# Redesigning a minibinder against an oligopeptide ABC transporter ATP-binding protein

The target was the oligopeptide ABC transporter ATP-binding protein from Methanomicrobia.

Target sequence: MFSMSLRAASISKIYGAGLLGPGKCIFREISLEISPGKTFGLMGPSGEGKSTLGRVVAGLEKPTKGTIYYKGSPLTGMKKTEYTAFRSKVQIMFQDPTDAFNPGKKMGHSVSEVLALLRVPKVKYAPKIEELLIITGLPEEVLSRYPSQLSGGQLQRLALGRLLLLDPEYIILDEPTSALDVSVQAQILHMLKKVQAERKIGYLLISHDEAVIRFMSDSYGELEKGHLKIIG

Starting binder: MTVKEQLVELFKEAFKDRFGGLDLESSFLFVHYVPKQRYKDNKEAQKALKEIRKDFFAGDDSELKKELAEIYKQ

Co-folded model of the target and the binder:
Amino acid sequence: MFSMSLRAASISKIYGAGLLGPGKCIFREISLEISPGKTFGLMGPSGEGKSTLGRVVAGLEKPTKGTIYYKGSPLTGMKKTEYTAFRSKVQIMFQDPTDAFNPGKKMGHSVSEVLALLRVPKVKYAPKIEELLIITGLPEEVLSRYPSQLSGGQLQRLALGRLLLLDPEYIILDEPTSALDVSVQAQILHMLKKVQAERKIGYLLISHDEAVIRFMSDSYGELEKGHLKIIG
Amino acid sequence: MTVKEQLVELFKEAFKDRFGGLDLESSFLFVHYVPKQRYKDNKEAQKALKEIRKDFFAGDDSELKKELAEIYKQ
């Protein structure tokens, strides 16, 4: 019987001294689990390792100790094909959406490249792109723009729309609205909640804003001094 | 080694460990994100990361892109 979750089992992260700074223990013996269609919220003071924990759960950094499980399979020792499947199904939304795009490509090109990667027949590109525009609430004209010509809110909507083409099962949301003004923030959060309900996507939501955590989360905890405390 | 050279070595190690995206460019973007966040308060690291990003997207004849592409194939 396989688990239907993304799970961290007693993970620790310690950076060694040398490269760009001294060594530091970021967190110790943290366990958490993200279930399909559910949000685990992660809050706490700035600089307490929340984003590092998110990157480890997303498989972007190795834990120093402990294990990340995807549907009961550990990330350690995955073959290339297993990792490719994991990478498509566990996605991350970057805090600064410009980090997610090639600055030299129009948005339509960036979107079409994902469809090509998925081997979608070209005759089906137009309906897939139309669906993306509907989900994101963006006009077709954005597809002819470069990242530098779009607002942060438009970029975050496109970043989400593009990653949804991969049909992800989990998304790590690393301060997904912190760079946006309040009205745009609310729009992004409502879109994330609607997408989650429709597709049963599990979220790990990292935010400094307790109101955001309470709005989005089914359960949540606080990371402080390297330890996770479940609050709600 | 310069800060930039040290960061490039981190990129190469991440590519060897297969941390990244589903293709070369998405892998670069994922791998670039890690030190950008880890060293967000280090101005020298941030400057170097901007240079590394610019180098990678300079085109198909970028030496950095060629090196990373070779590691990615393995």
């Amino acid at each position: 019987m396989f688990s239907m979750s993304l799970r961290a089992a007693s993970i620790s992260k310690i950076y060694g001294a040398g490269l760009l700074g001294p060594g530091k223990c970021i967190f110790r013996e943290i366990s958490l689990e993200i279930s399909p269609g559910k949000t685990f919220g992660l809050m706490g003071p700035s600089g307490e390792g929340k984003s590092t924990l998110g990157r480890v759960v997303a498989g972007l950094e190795k834990p120093t100790k402990g294990t990340i499980y995807y549907k009961g399979s550990p990330l350690t020792g995955m073959k290339k094909t297993e990792y490719t499947a994991f990478r498509s199904k566990v996605q991350i939304m970057f805090q600064d959406p410009t980090d997610a795009f090639n600055p030299g490509k129009k948005m339509g090109h960036s979107v079409s490249e994902v469809l090509a990667l998925l081997r979608v027949p070209k005759v089906k590109y137009a309906p897939k792109i139309e669906e993306l525009l509907i989900i994101t609430g963006l006009p077709e004209e954005v597809l002819s723009r470069y990242p530098s010509q779009l607002s942060g809110g438009q970029l975050q909507r496109l970043a989400l729309g593009r990653l949804l083409l991969l049909d992800p099962e989990y998304i790590i949301l690393d301060e997904p609205t912190s760079a946006l003004d309040v009205s745009v923030q609310a729009q992004i959060l409502h879109m994330l909640k609607k997408v989650q309900a429709e597709r049963k996507i599990g979220y790990l939501l990292i935010s400094h804003d307790e109101a955001v955590i309470r709005f989005m989360s089914d359960s949540y905890g606080e990371l402080e001094k390297g330890h996770l405390k479940i609050i709600g | 080694m310069t800060v930039k050279e040290q960061l490039v070595e981190l990129f190469k190690e991440a590519f060897k460990d297969r941390f990244g995206g589903l293709d070369l460019e998405s892998s670069f973007l994922f791998v670039h994100y890690v030190p950008k966040q880890r060293y967000k308060d280090n101005k020298e690291a941030q400057k170097a990361l901007k240079e590394i990003r610019k180098d990678f997207f300079a085109g198909d004849d970028s030496e950095l892109k060629k090196e990373l592409a070779e590691i990615y194939k393995q």

All structures and binding outcomes here were predicted, and none was measured experimentally.

## Design 1: positions 17 and 19

The first design changed D to E at position 17 and F to L at position 19. Binder D17 had formed a salt bridge with target K62, while F19 lay against target L60 and K62.

Put simply, the pair was predicted to tighten binding, and this became the template. E17 kept the bridge, and the smaller leucine still touched K62. The longer acid may have reached the lysine more comfortably, though either replacement could have been responsible.

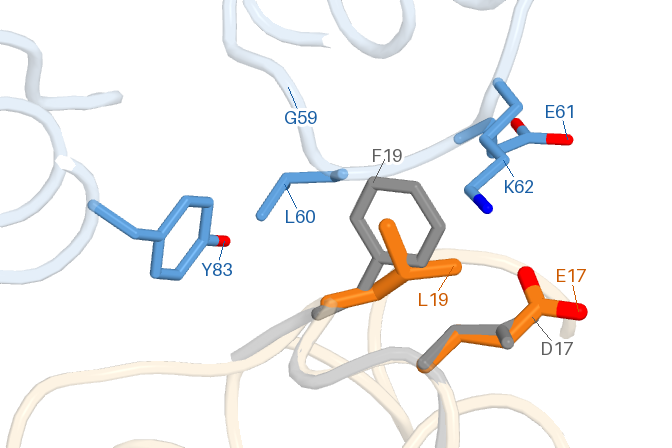
D to E at position 17 and F to L at position 19 near target L60, K62 and Y83, with old side chains gray, new ones orange and target residues blue. Here and below, any dashes link polar atoms that lie close in one sampled model; only those that persist from model to model count as bonds in the text.

## Design 2: positions 6 and 25

Next came Q to H at position 6 and E to A at position 25. Q6 had touched target L19. E25 had hydrogen-bonded to target N102 and paired with K105, despite the like charge of E113 nearby.

Introducing these replacements sharply lowered predicted affinity. H6 kept its contact, but A25 had no stable partner, and binder L29 shifted from target F101 to F94. Losing the carboxylate seemed the likelier cause.

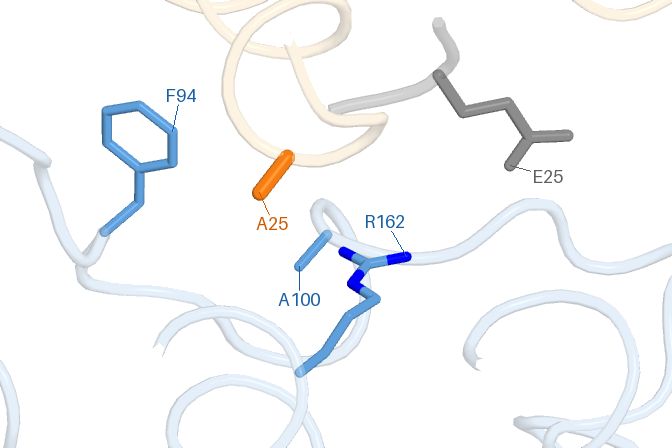
E to A at position 25, with the old binder overlaid on the new pose beside target F94, A100 and R162.

## Design 3: positions 19 and 57

Here the replacements were L to A at position 19 and F to E at position 57. The leucine had contacted target K62, and F57 had covered target N102 and P103.

Next to the template, this variant was predicted to bind far worse. A19 only grazed target L60 and Y83, E57 retained just P103, and binder K36 lost its bridge to target D96. Both replacements removed nonpolar surface, which probably contributed.

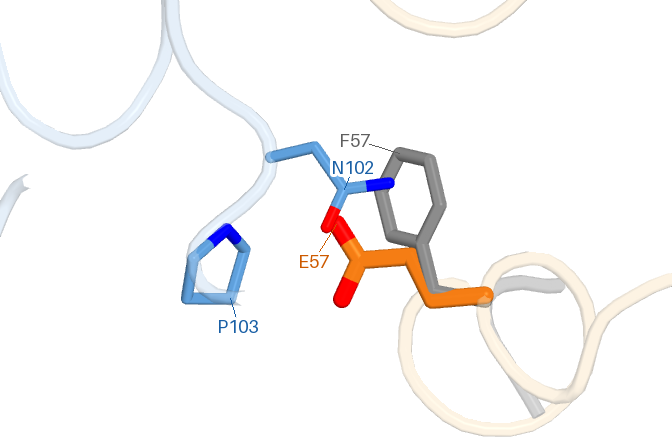
F to E at position 57 beside target N102 and P103.

## Design 4: positions 38 and 53

This design changed R to W at position 38 and R to Y at position 53. R38 had rested against target Y15, and R53 had hydrogen-bonded to the backbone of target T98 and F101.

The computed affinity fell steeply, and the binder could not be placed reliably. Tyrosine cannot reproduce arginine's array of hydrogen-bond donors, but that explanation remained speculative.

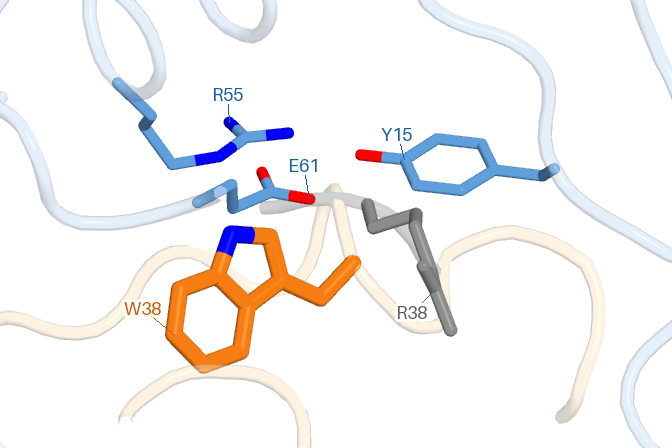
R to W at position 38, overlaid on the earlier pose beside target Y15, R55 and E61.

## Design 5: positions 22 and 39

The next pair was L to P at position 22 and Y to H at position 39. Binder L22, in a loop, had nestled among target T84, R87, S88, L117 and L166. Y39 had touched target L20.

Together they were predicted to loosen the binder's hold. H39 still met L20, whereas P22 reached only L117. Proline's short ring presumably could not fill the leucine's space.

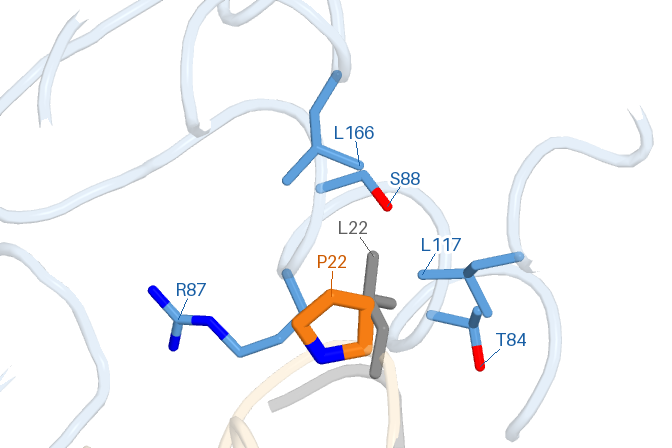
L to P at position 22 among target T84, R87, S88, L117 and L166.

## Design 6: positions 22 and 39

The same sites received L to E at position 22 and Y to F at position 39, altering the leucine near target L117 and L166 and the tyrosine against target L20.

These replacements reduced predicted affinity. F39 preserved its contact. E22 hydrogen-bonded to the backbone of target S88 but lost T84 and R87, and putting a charge against two leucines probably cost more than the bond returned.

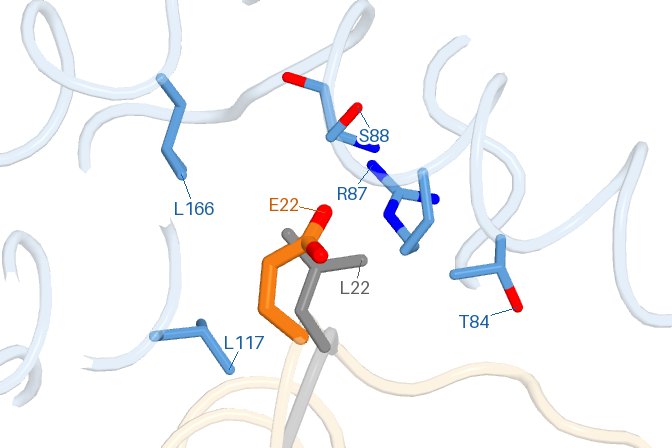
L to E at position 22 among target T84, R87, S88, L117 and L166.

## Design 7: positions 10 and 39

This design combined L to I at position 10 with Y to V at position 39. L10 had only brushed target L20, the residue that Y39 also contacted.

Compared with the template, predicted binding was much worse, and no trustworthy pose emerged. Both new residues are β-branched and may have disturbed their helices, but there were no contacts to check this against.

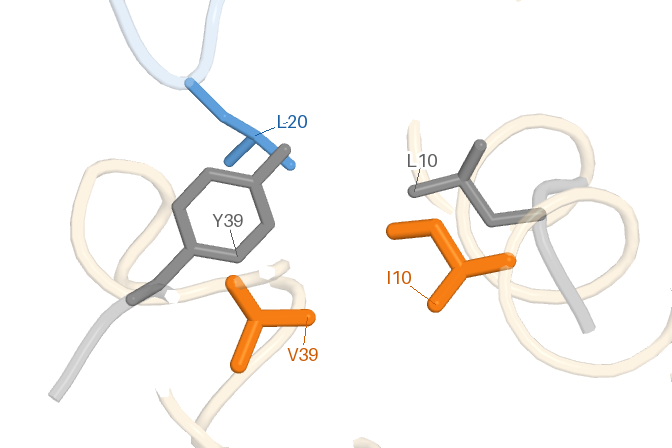
L to I at position 10 and Y to V at position 39, overlaid on the earlier pose beside target L20.

## Design 8: positions 6 and 34

Here the changes were Q to Y at position 6 and V to Y at position 34. Q6 had lain against target L19, and V34 against target R55 and E61.

The affinity prediction dropped markedly. Yet Y6 added target L20 and Y34 added target Y15, while binder F30 lost target R87. The extra bulk may have shifted the binder, though the contacts did not explain so large a fall.

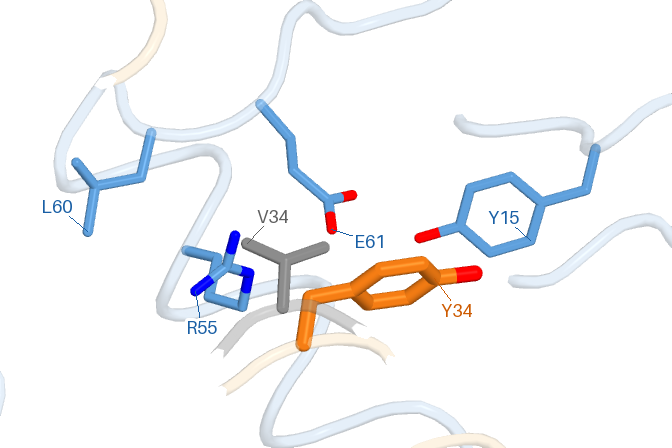
V to Y at position 34 beside target Y15, R55, L60 and E61.

## Design 9: positions 37 and 57

Next were Q to V at position 37 and F to W at position 57. Q37 had hydrogen-bonded to target Q95, and F57 had rested on target N102 and P103.

In short, the binder was expected to stick less tightly. W57 kept both neighbours, but V37 merely skimmed target S51 and R55. Valine's side chain cannot hydrogen-bond, so losing the link to Q95 was a plausible cause.

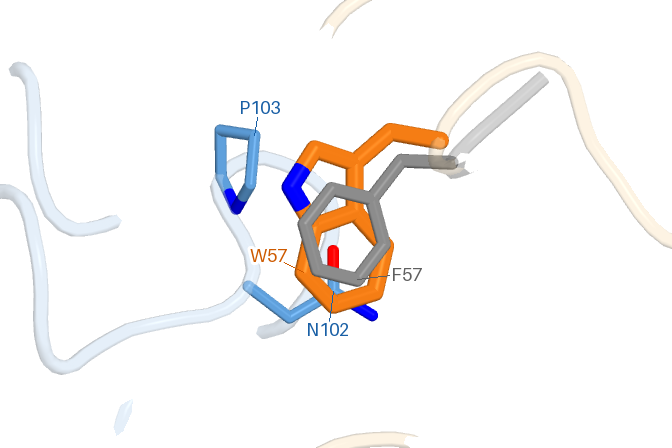
F to W at position 57 beside target N102 and P103.

## Design 10: positions 38 and 57

This design changed R to I at position 38, beside target Y15, and F to L at position 57, over target N102 and P103.

Introducing the pair greatly lowered predicted affinity. Both new residues kept those partners, so the contacts offered little explanation. Flat guanidinium and phenyl groups may suit the tyrosine and proline rings better than branched aliphatic chains do.

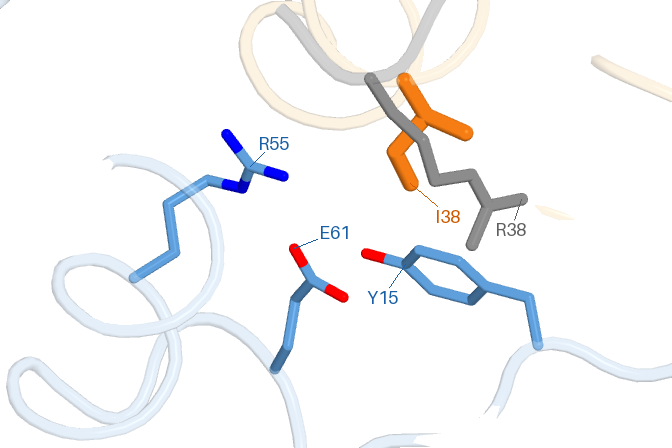
R to I at position 38 beside target Y15, R55 and E61.

## Design 11: positions 6 and 19

The replacements were Q to I at position 6 and L to Q at position 19. Q6 had touched target L19, while the binder's own L19 had touched target K62.

Against the template, this variant was modelled as a far weaker binder. I6 scarcely reached target L19, and Q19 made only glancing contact with target Y83 and T84. Binder L22 also lost target T84 and L166, suggesting that the loop had shifted.

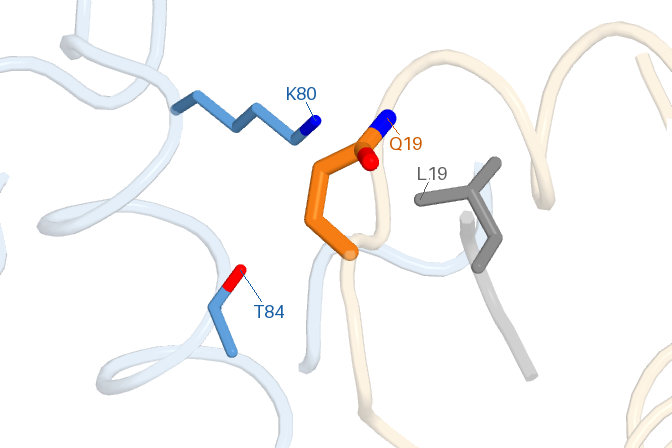
L to Q at position 19, with the old binder overlaid on the new pose beside target K80 and T84.

## Design 12: positions 30 and 39

This design paired F to N at position 30 with Y to F at position 39. F30 had sat among target L60, R87, I92 and F94, and Y39 against target L20.

Predicted affinity rose, and this became the template, retaining E17 and L19. N30 touched only L60, and F39 stayed against L20. New hydrogen bonds joined the binder's G20 backbone to target R87, and binder Y33 to the backbone of target Q95. Removing the ring at 30 may have let the binder settle, although neither replacement was tested alone.

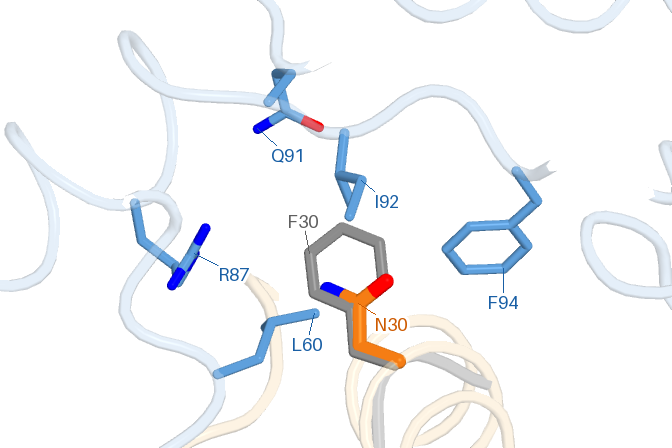
F to N at position 30 beside target L60, R87, Q91, I92 and F94.

## Design 13: positions 25 and 33

Next came E to D at position 25 and Y to I at position 33. E25 had engaged target N102 and K105. Y33 had lain against target R55 and F94, hydrogen-bonding to D174 and the Q95 backbone.

Put simply, predicted binding stayed about the same, and the template was kept. D25 preserved the hydrogen bond and salt bridge. I33 lost the tyrosine's hydrogen bonds but touched target F94 and D99, while binder Q37 switched from target Q95 to R55. These gains and losses perhaps balanced.

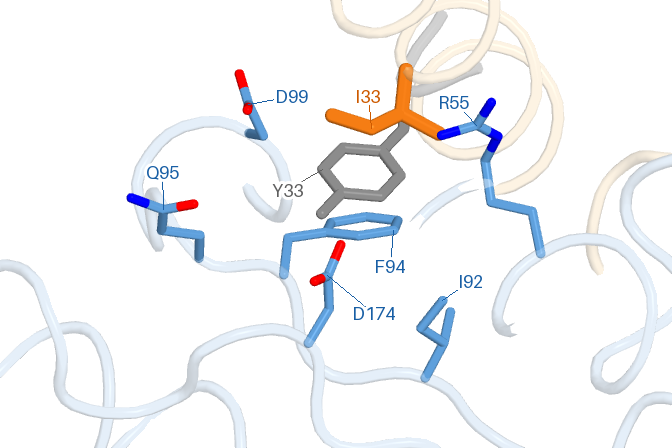
Y to I at position 33 beside target R55, I92, F94, Q95, D99 and D174.

## Design 14: positions 17 and 40

Here the changes were E to H at position 17 and K to S at position 40. E17 had formed the salt bridge with target K62, while K40 had no lasting target contact.

These replacements lowered the expected affinity. S40 likewise found no partner. H17 touched target L60 and K62 without the bridge, and backbone hydrogen bonds around target R87 rearranged. The missing negative charge was the likelier cause.

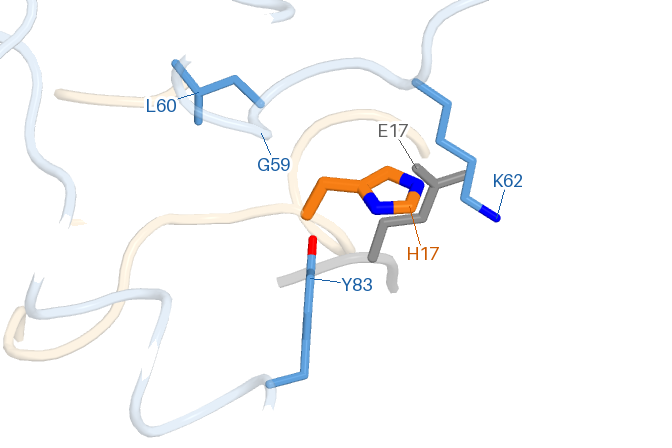
E to H at position 17, with the old binder overlaid on the new pose beside target G59, L60, K62 and Y83.

## Design 15: positions 19 and 22

This design changed L to M at position 19 and L to E at position 22. In this template, binder L19 had touched target L60, and L22 had contacted target R87, S88, L117 and L166.

Beside the template, the variant was predicted to bind much worse. M19 moved to target Y83, and E22 kept only R87. As in design 6, glutamate seemed ill suited to the leucine patch, though methionine may have contributed.

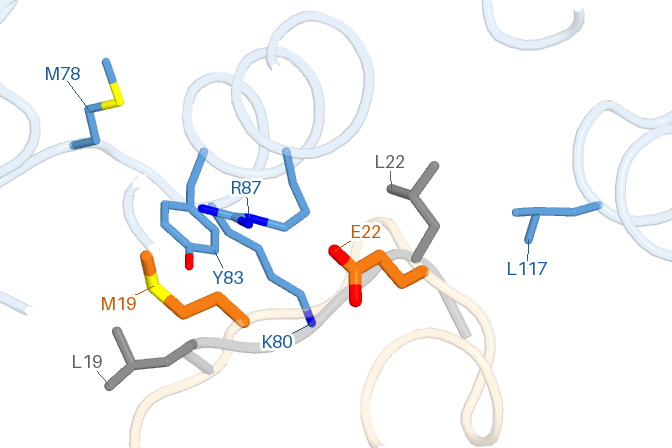
L to M at position 19 and L to E at position 22, with the old binder overlaid on the new pose beside target M78, K80, Y83, R87 and L117.

## The resulting binder

Design 12 was best overall, carrying E17, L19, N30 and F39. Its modelled interface was confident, and it was predicted to bind far better than the starting binder.

Final binder: MTVKEQLVELFKEAFKERLGGLDLESSFLNVHYVPKQRFKDNKEAQKALKEIRKDFFAGDDSELKKELAEIYKQ

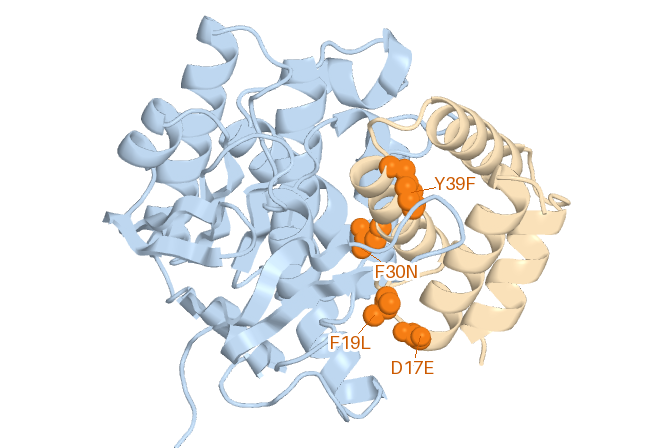
The final complex, with the target pale blue, the binder pale orange and side chains that differ from the start shown as orange spheres.

## What this target wanted

Because replacements came in pairs, each preference remained an inference. The predictions favored leucines at binder positions 19 and 22, facing target L60 and the L117/L166 patch respectively. They also favored acids at 17 and 25, opposite target K62 and K105, with either E or D serving at 25.

The best design kept binder R38 against target Y15, F39 against L20, R53 along the T98–F101 backbone and F57 over P103. Binder K36, never varied, bridged to target D96 and D99. Position 30 did not need an aromatic ring, and 33 accepted isoleucine alongside D25.

The predictions argued against proline or glutamate at 22, removing either acid, and replacing R38, R53 or F57 with the residues tried. Designs with a replacement at 6, tyrosine at 34, or valine at 37 or 39 also fared worse, sometimes despite gaining contacts.